The target is an acyltransferase from Sulfurimonas aquatica, possibly a single domain of it.

Target sequence: MMKESDMRYIDKDAFVSKNAKIIGNGSLHIEAHAVIEDNVLIDLGQGGTIRIGYRSKLKYGCVLRSYDGKITIHDRSTIGEYSILAGHGGLIIGNAVIIAGHSYISAAGHIFSGMNDHIRFQGEIAKGIQIDDGVWIGARCVILDGTQLGENSIIGAGSIVTKSLNSNMVCYGSPCREVYDRYIKEEIV

Starting minibinder sequence: SEDDLPEEEVEWLFGSAEDMVRPYRGTPEMAAALASAADMMRDFGATDSQVEEIARRVLKKLS

In silico complex, binder last:
């Protein structure tokens, strides 16, 4: 078992609630003025990496699971209450990203190509997720593996994102679709 | 106030909040959507005064 102190950095100006839990054998880096609220679970898995950037906030009850991958949250970003982030294939959240509560962002998927096998016996595919700077994600969204959400886009509450989205778009629905460009405001069919 | 966000960030928050709330225009859920956007603005760092003013502007624009 590796010594956890050799793999962890928590800036002296960061706030980590005593009721947050950090488990697993991996690398953790929490920058200055980051805030980790009560009942947050940070699970480093077996050799994963999690970084929480300057002034970013993990709100009450969030769950971050790196597995053997990496979760990077850059600066001034907020993860809303009870949201779940899975980093198996790599999850990058940019600067000034705001994710509302109860959202599920999972950089992992199951293989379901064989008609003779049950899905949970077919293994996992992990392509990764990139959420660019300034993206707002509404409450109760699901962001699936293999997607990139372009900068400054808005994801409406209750959306299920199954494919990449362009920058500067307002998007919503299940499945999520681009509805209009924020600068032009013309609806996109 | 010295804790207020710069005007550029306030305008960015206003645009984002408007776009977040717009899908609920004319529905009973609009108030809840605006409350959620207000929470997101506070999380970004807007003061209560700025959040209240931005929310008022959004309601006016979408009403």
């Amino acid at each position: 078992m590796m010594k956890e102190s050799d793999m962890r950095y928590i800036d002296k100006d960061a706030f980590v609630s005593k009721n947050a839990k950090i488990i697993g054998n991996g690398s953790l880096h929490i920058e200055a003025h980051a805030v980790i609220e009560d009942n947050v679970l940070i699970d480093l898995g077996q050799g994963g990496t999690i970084r929480i950037g300057y002034r970013s906030k993990l709100k009450y009850g969030c769950v971050l699971r790196s597995y053997d991958g990496k979760i990077t949250i850059h600066d001034r970003s907020t993860i809303g209450e009870y949201s779940i982030l899975a980093g198996h294939g790599g999850l990058i959240i940019g600067n000034a990203v705001i994710i509302a509560g109860h959202s599920y962002i999972s950089a992992a998927g199951h293989i379901f190509s064989g008609m003779n096998d049950h899905i949970r016996f077919q293994g996992e595919i992990a392509k990764g997720i990139q959420i660019d700077d300034g993206v707002w994600i509404g409450a109760r969204c699901v962001i699936l593996d293999g997607t990139q959400l372009g900068e400054n886009s808005i994801i409406g509450a209750g959306s299920i994102v199954t494919k990449s989205l362009n920058s500067n778009m307002v998007c919503y629905g299940s499945p999520c679709r681009e509805v209009y460009d924020r600068y032009i405001k013309e609806e996109i069919v | 106030s010295e804790d207020d966000l710069p005007e550029e960030e306030v305008e960015w928050l206003f645009g984002s909040a408007e776009d977040m709330v717009r899908p609920y225009r004319g529905t009973p859920e609009m108030a809840a959507a605006l409350a959620s956007a207000a929470d997101m603005m506070r999380d970004f760092g807007a003061t209560d005064s700025q959040v209240e003013e931005i929310a008022r502007r959004v309601l006016k624009k979408l009403s």

All structures and binding effects described here are computational predictions, with no experimental measurements behind them.

## Variant 1: M20→R

With M20→R in the binder's first helix, the variant is expected to be a much weaker binder than the starting design. The methionine packs against target W136, G138 and I154, whereas the arginine variant yields no reliable model of the complex. A long, positively charged side chain is probably hard to accommodate on this largely nonpolar patch. The starting design remains the parent sequence, on which the next substitution is made.

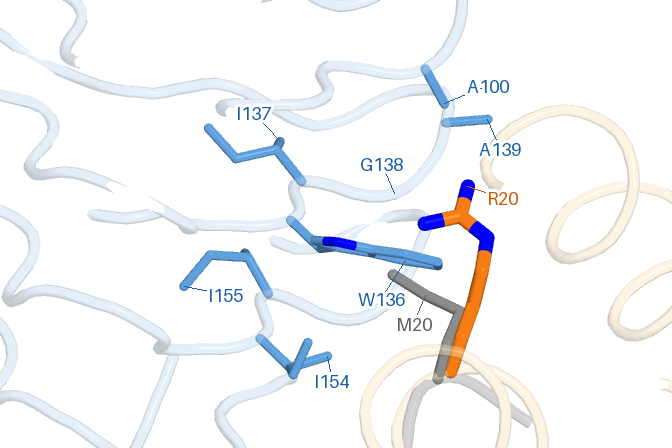
Binder M20→R overlaid on the parent's pose near target W136, G138 and I154, with the old side chain in gray, the new one in orange and target residues in blue. Dashes in these pictures mark polar contacts in a single prediction; some don't hold up in repeat predictions, and the text doesn't count them.

## Variant 2: R22→N

R22→N, also in the first helix, ranks far lower than the parent sequence and is dropped. The arginine lies against target Y180 and hydrogen-bonds to it. With asparagine, the binder's placement becomes uncertain. Asparagine is polar too, but it may be too short to reach the tyrosine and lie along its ring.

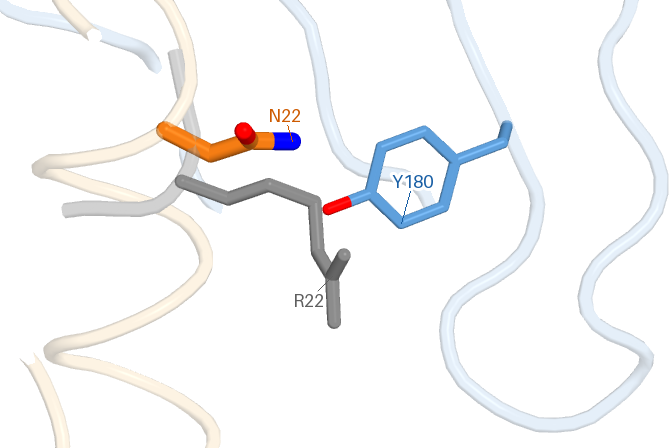
Binder R22→N beside target Y180.

## Variant 3: D19→M

Predicted binding is greatly reduced by D19→M, so the parent sequence stays. This first-helix aspartate forms a salt bridge with target R182, hydrogen-bonds to Y180 and packs against V170 and R182. No dependable bound structure emerges for the variant. Methionine could offer nonpolar contact, but it lacks the carboxylate that pairs with both arginine and tyrosine, which is the likely problem.

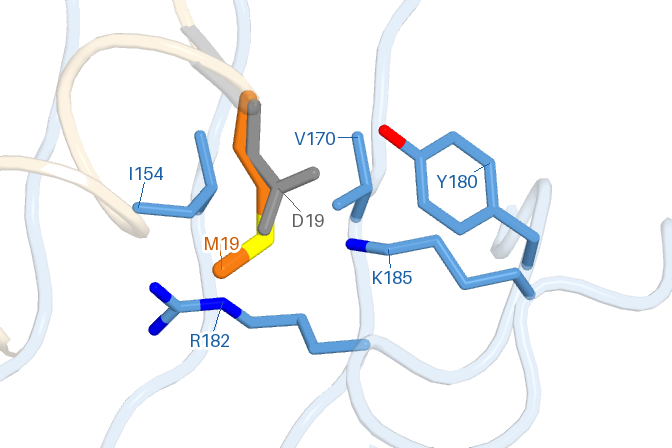
Binder D19→M overlaid on the parent's pose near target V170, Y180 and R182.

## Variant 4: A17→N

The first-helix substitution A17→N ranks far below the parent sequence and is not kept. The alanine only grazes target W136, yet the variant cannot be placed on the target with confidence. So marginal a contact does not explain the result. Asparagine may crowd its neighbors or destabilize the helix, which it favors less than alanine does.

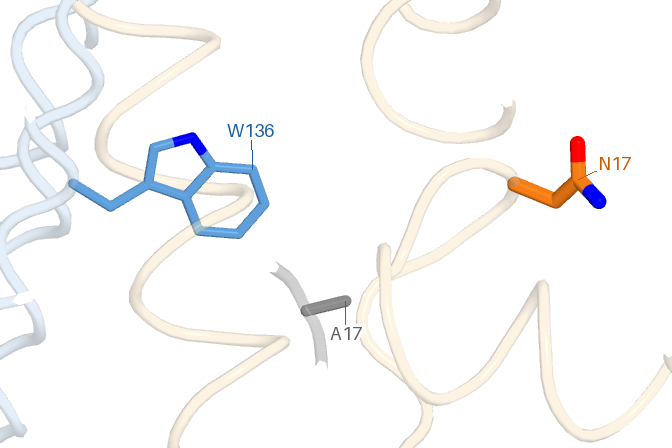
Binder A17→N overlaid on the parent's pose next to target W136.

## Variant 5: F44→E

F44→E, in the binder's second helix, is expected to give a much weaker binder and is set aside. Phenylalanine rests on target A96 and I98, while the glutamate variant has no well-defined binding pose. Placing a carboxylate on these nonpolar side chains would sacrifice hydrophobic packing and partly shield a charge from water. Target R76 is nearby but apparently cannot compensate.

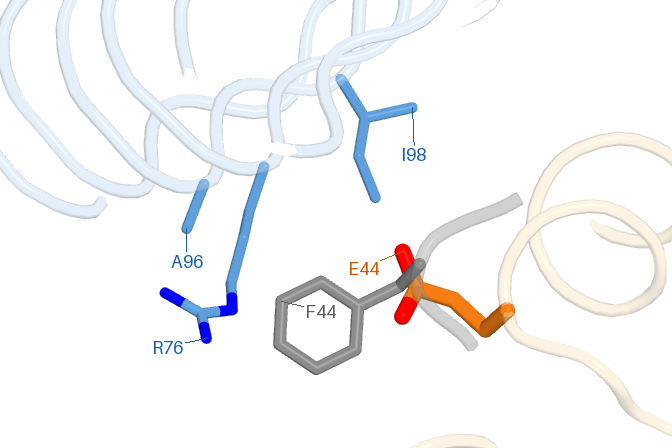
Binder F44→E with target R76, A96 and I98.

## Variant 6: D19→Q

With D19→Q, predicted binding is sharply reduced, and the parent sequence is retained. As with methionine, the modelled complex is unreliable. Glutamine can form hydrogen bonds, but it is neutral and longer than aspartate, so it cannot reproduce the salt bridge to target R182. Together, the two substitutions suggest that this site depends on negative charge, short reach or both.

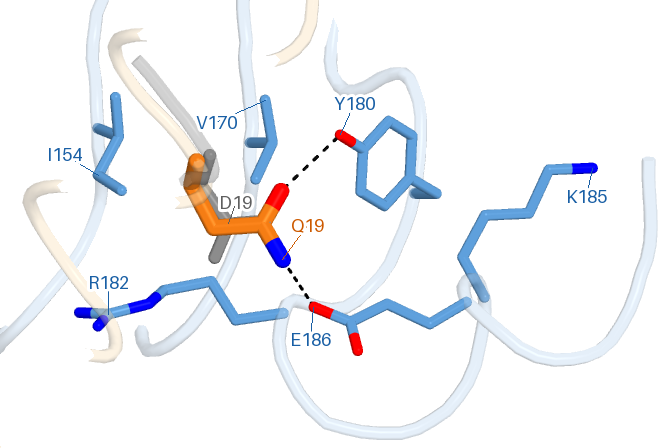
Binder D19→Q among target V170, Y180, R182 and K185.

## Variant 7: S16→N

S16→N in the first helix ranks higher and becomes the new parent sequence. Serine packs against target W136 and hydrogen-bonds to R182. Asparagine preserves both interactions and also reaches target I154, so it plausibly fills the site better while still giving the arginine a polar partner. The gain comes even though binder W12 loses its packing on target W136 and binder R22 loses its hydrogen bond to target Y180.

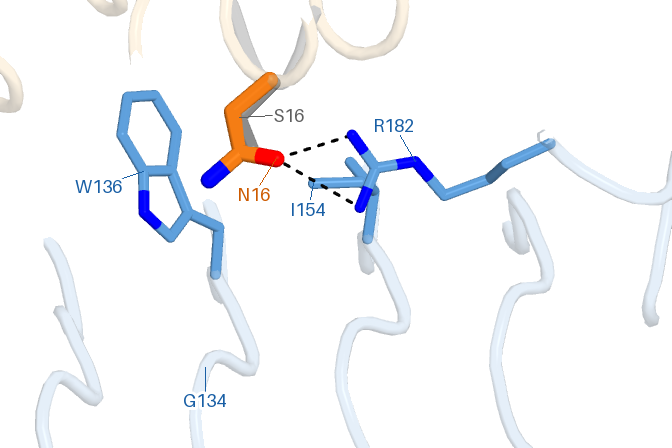
Binder S16→N with target W136, I154 and R182.

## Variant 8: S36→Q

Predicted binding is improved by S36→Q in the second helix. The serine makes no consistent contact with the target. Glutamine extends to a target loop, where it packs against G138 and hydrogen-bonds to the backbone of A139. Small residues like these leave the main chain accessible, which probably suits a long side chain with an amide at its tip. Q36 joins N16 in the parent sequence.

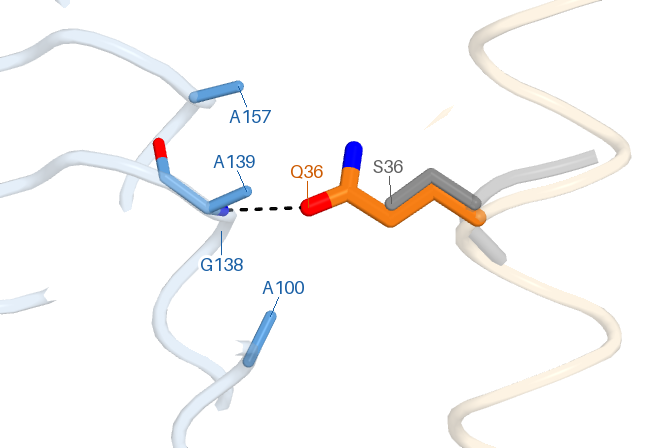
Binder S36→Q near target G138 and A139.

## Variant 9: N16→P

The N16→P variant is expected to be a far weaker binder, so N16 stays. Proline packs against target W136 and R182, but the contact with I154 and the hydrogen bond to R182 are gone. The backbone of binder G15 also loses its hydrogen bond to that arginine. Proline has no polar side-chain group and tends to distort helices, which could account for the losses at both binder positions.

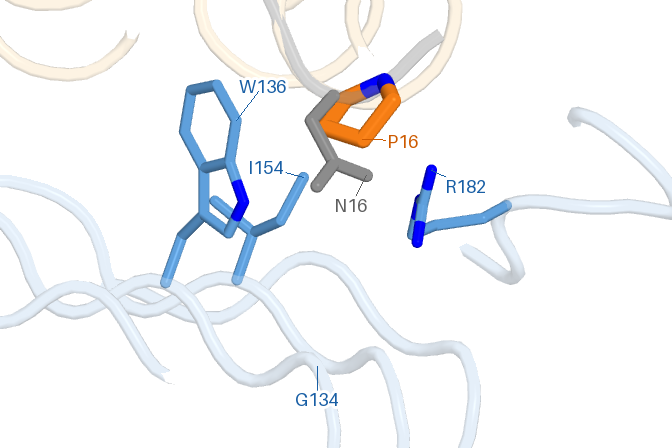
Binder N16→P with target W136, I154 and R182.

## Variant 10: R22→I

R22→I ranks much lower and is discarded. In the current parent sequence, the arginine packs on target Y180 and sits close to the like charge of target K185. Isoleucine removes that potential repulsion, yet the variant gives no trustworthy pose. Since N16 was favored despite the loss of R22's hydrogen bond, the poor results with both isoleucine and asparagine at position 22 may instead reflect a need for a long side chain against the tyrosine.

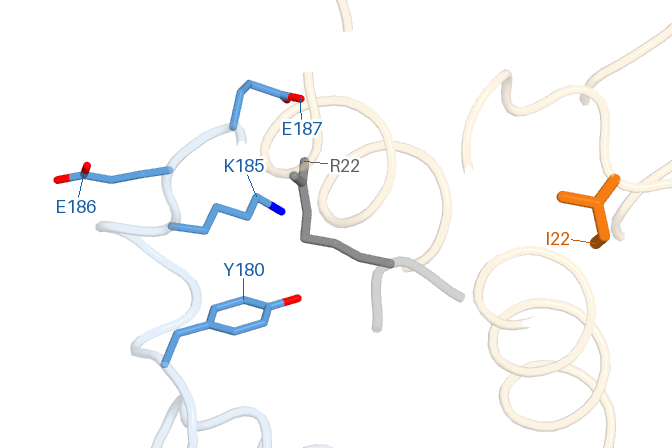
Binder R22→I overlaid on the parent's pose near target Y180 and K185.

## Variant 11: P23→R

P23→R in the first helix is expected to be a stronger binder and is carried forward. Both proline and arginine pack against target Y172. Elsewhere, binder W12 regains contact with target W136, while binder Q36 loses its packing on target G138. These exchanges do not clearly explain the gain. Arginine may lie more favorably along the tyrosine ring, or removing proline may relax the helix.

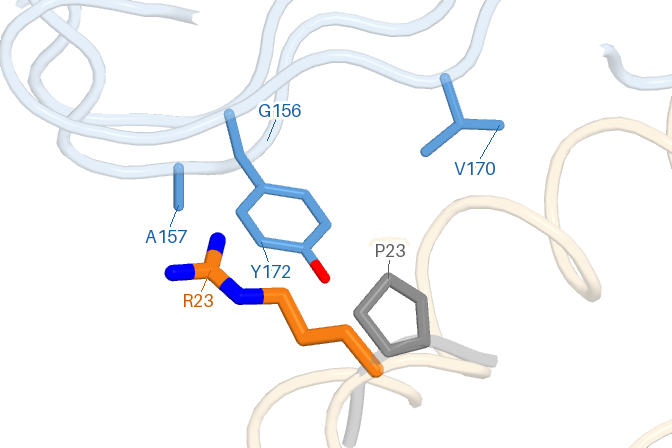
Binder P23→R beside target A157 and Y172.

## Variant 12: N16→L

Predicted binding is strongly reduced with N16→L, leaving the parent sequence as it is. The asparagine touches target W136 and I154 and hydrogen-bonds to R182, whereas the leucine variant has no convincing bound arrangement. Leucine is similar in size but cannot form that bond. Serine and asparagine can and proline cannot, so the series points to a need for a small polar side chain here.

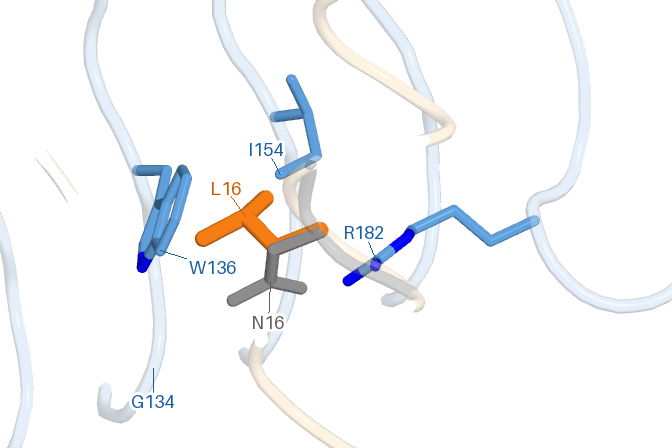
Binder N16→L overlaid on the parent's pose near target W136, I154 and R182.

## Variant 13: M20→I

M20→I ranks lower than the parent sequence and is not adopted. Isoleucine packs against target W136 and I154, just as methionine does, so the contacts alone do not explain the drop. Its branch next to the backbone may fit less comfortably than methionine's flexible chain. Being hydrophobic does not appear to be enough at this position.

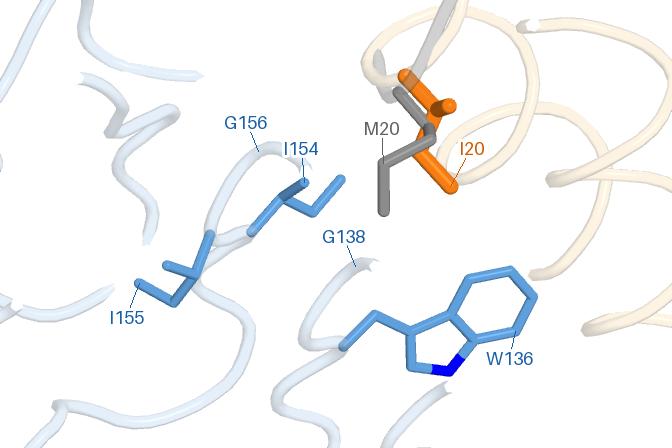
Binder M20→I with target W136 and I154.

## Variant 14: F44→M

F44→M is expected to be a weaker binder, and phenylalanine is kept. In the parent sequence, the ring now packs against target R76 as well as A96 and I98. Methionine holds on to A96 and I98 but loses R76. The penalty is milder than with glutamate, which suggests that nonpolar character preserves part of the interaction and that a broad aromatic ring covers the site better.

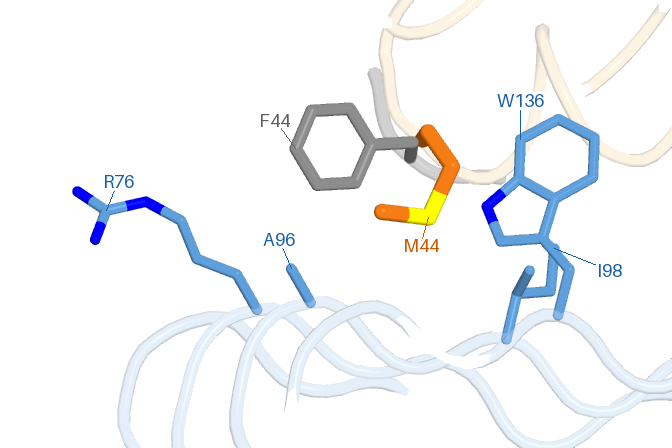
Binder F44→M with target R76, A96 and I98.

## Variant 15: M20→H

With M20→H, predicted binding is improved, and the variant becomes the parent sequence. Histidine gives up methionine's contact with target I154, but it both packs against target W136 and hydrogen-bonds to it. A compact, usually neutral ring may offer the tryptophan a polar partner without arginine's length and charge.

Neighboring contacts shift too and may contribute. Binder W12 and L13 stop packing on target W136, W12 gains contact with target A96 and I98, and binder Q36 packs against target A139.

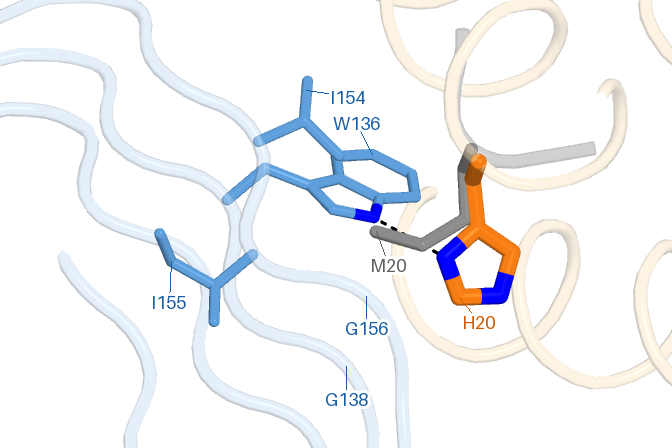
Binder M20→H with target W136 and I154.

## Variant 16: R23→P

The reversion R23→P ranks lower, so arginine stays. In the current parent sequence, R23 hydrogen-bonds to the backbone of target A157 in addition to packing on Y172. Proline retains only the tyrosine contact, and binder D19 loses its packing on target Y180. Arginine is thus preferred in both backgrounds tested, here probably helped by its reach to the target backbone.

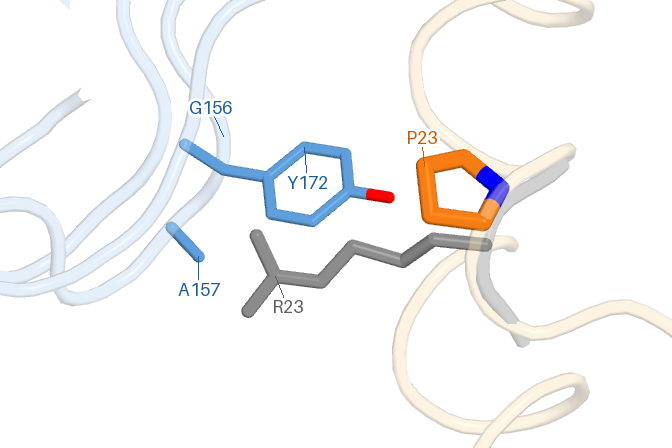
Binder R23→P near target A157 and Y172.

## Variant 17: E18→A

Predicted binding is reduced by E18→A in the first helix, and the substitution is rejected. The glutamate has only a glancing contact with target K185, and alanine has no persistent target contact. That is too little to settle the cause, although opposite charges can attract without forming a close salt bridge.

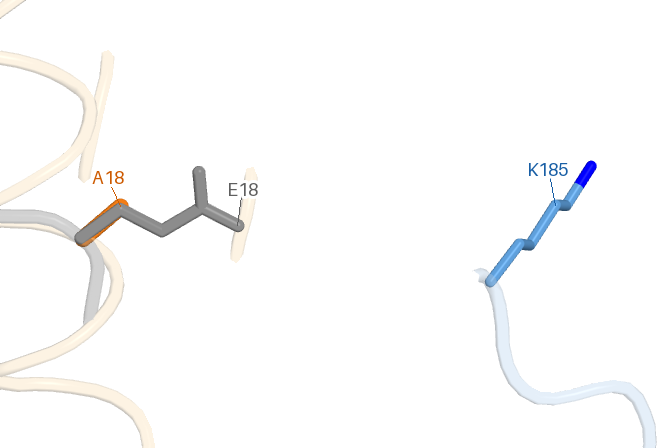
Binder E18→A near target K185.

## Final design

The highest-ranked design is variant 15, which carries S16→N/M20→H/P23→R/S36→Q. It is expected to be a much stronger binder than the starting design, and its interface is modelled with confidence.

Final sequence: SEDDLPEEEVEWLFGNAEDHVRRYRGTPEMAAALAQAADMMRDFGATDSQVEEIARRVLKKLS

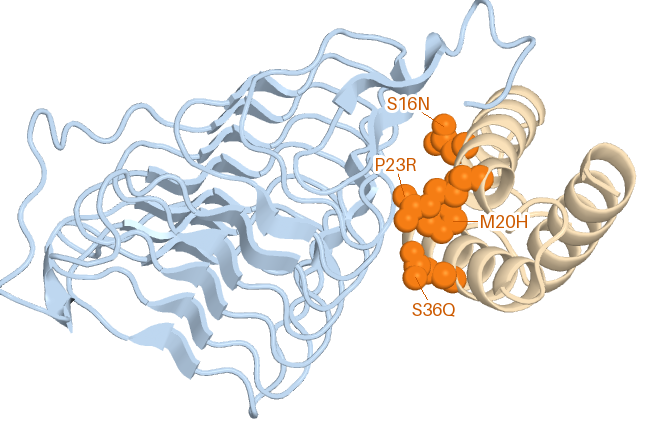
The final complex, with the target in pale blue, the binder in pale orange and the side chains that differ from the start as orange spheres.

## What the predictions favor

The modelled interface centers on target W136, which is contacted by binder N16, H20, A37, M40 and M41. The predictions favor side chains at positions 16 and 20 that combine packing with hydrogen bonding: asparagine toward target R182 and histidine toward target W136. Leucine or proline at 16, arginine or isoleucine at 20, and asparagine in place of the neighboring A17 are disfavored.

Around target Y180, R182 and K185, the predictions favor a short acidic residue at binder position 19. In the final model, D19 hydrogen-bonds to the tyrosine and forms salt bridges with both basic residues, and neither neutral replacement was tolerated. Glutamate is also preferred to alanine at 18. Arginines at 22 and 23 suit target Y180 and Y172 respectively, better than the shorter residues tried. Binder R23 and Q36 also show the likely value of long polar side chains that reach the target backbone, at A157 and A139.

Over target A96 and I98, the predictions favor the aromatic F44, with methionine less suitable and glutamate strongly disfavored. Binder W12 and M40 also cover parts of this nonpolar surface, while binder E9 and D43 form salt bridges with target R76 and K59. These last four positions were not varied, so their importance is inferred from the modelled structure alone.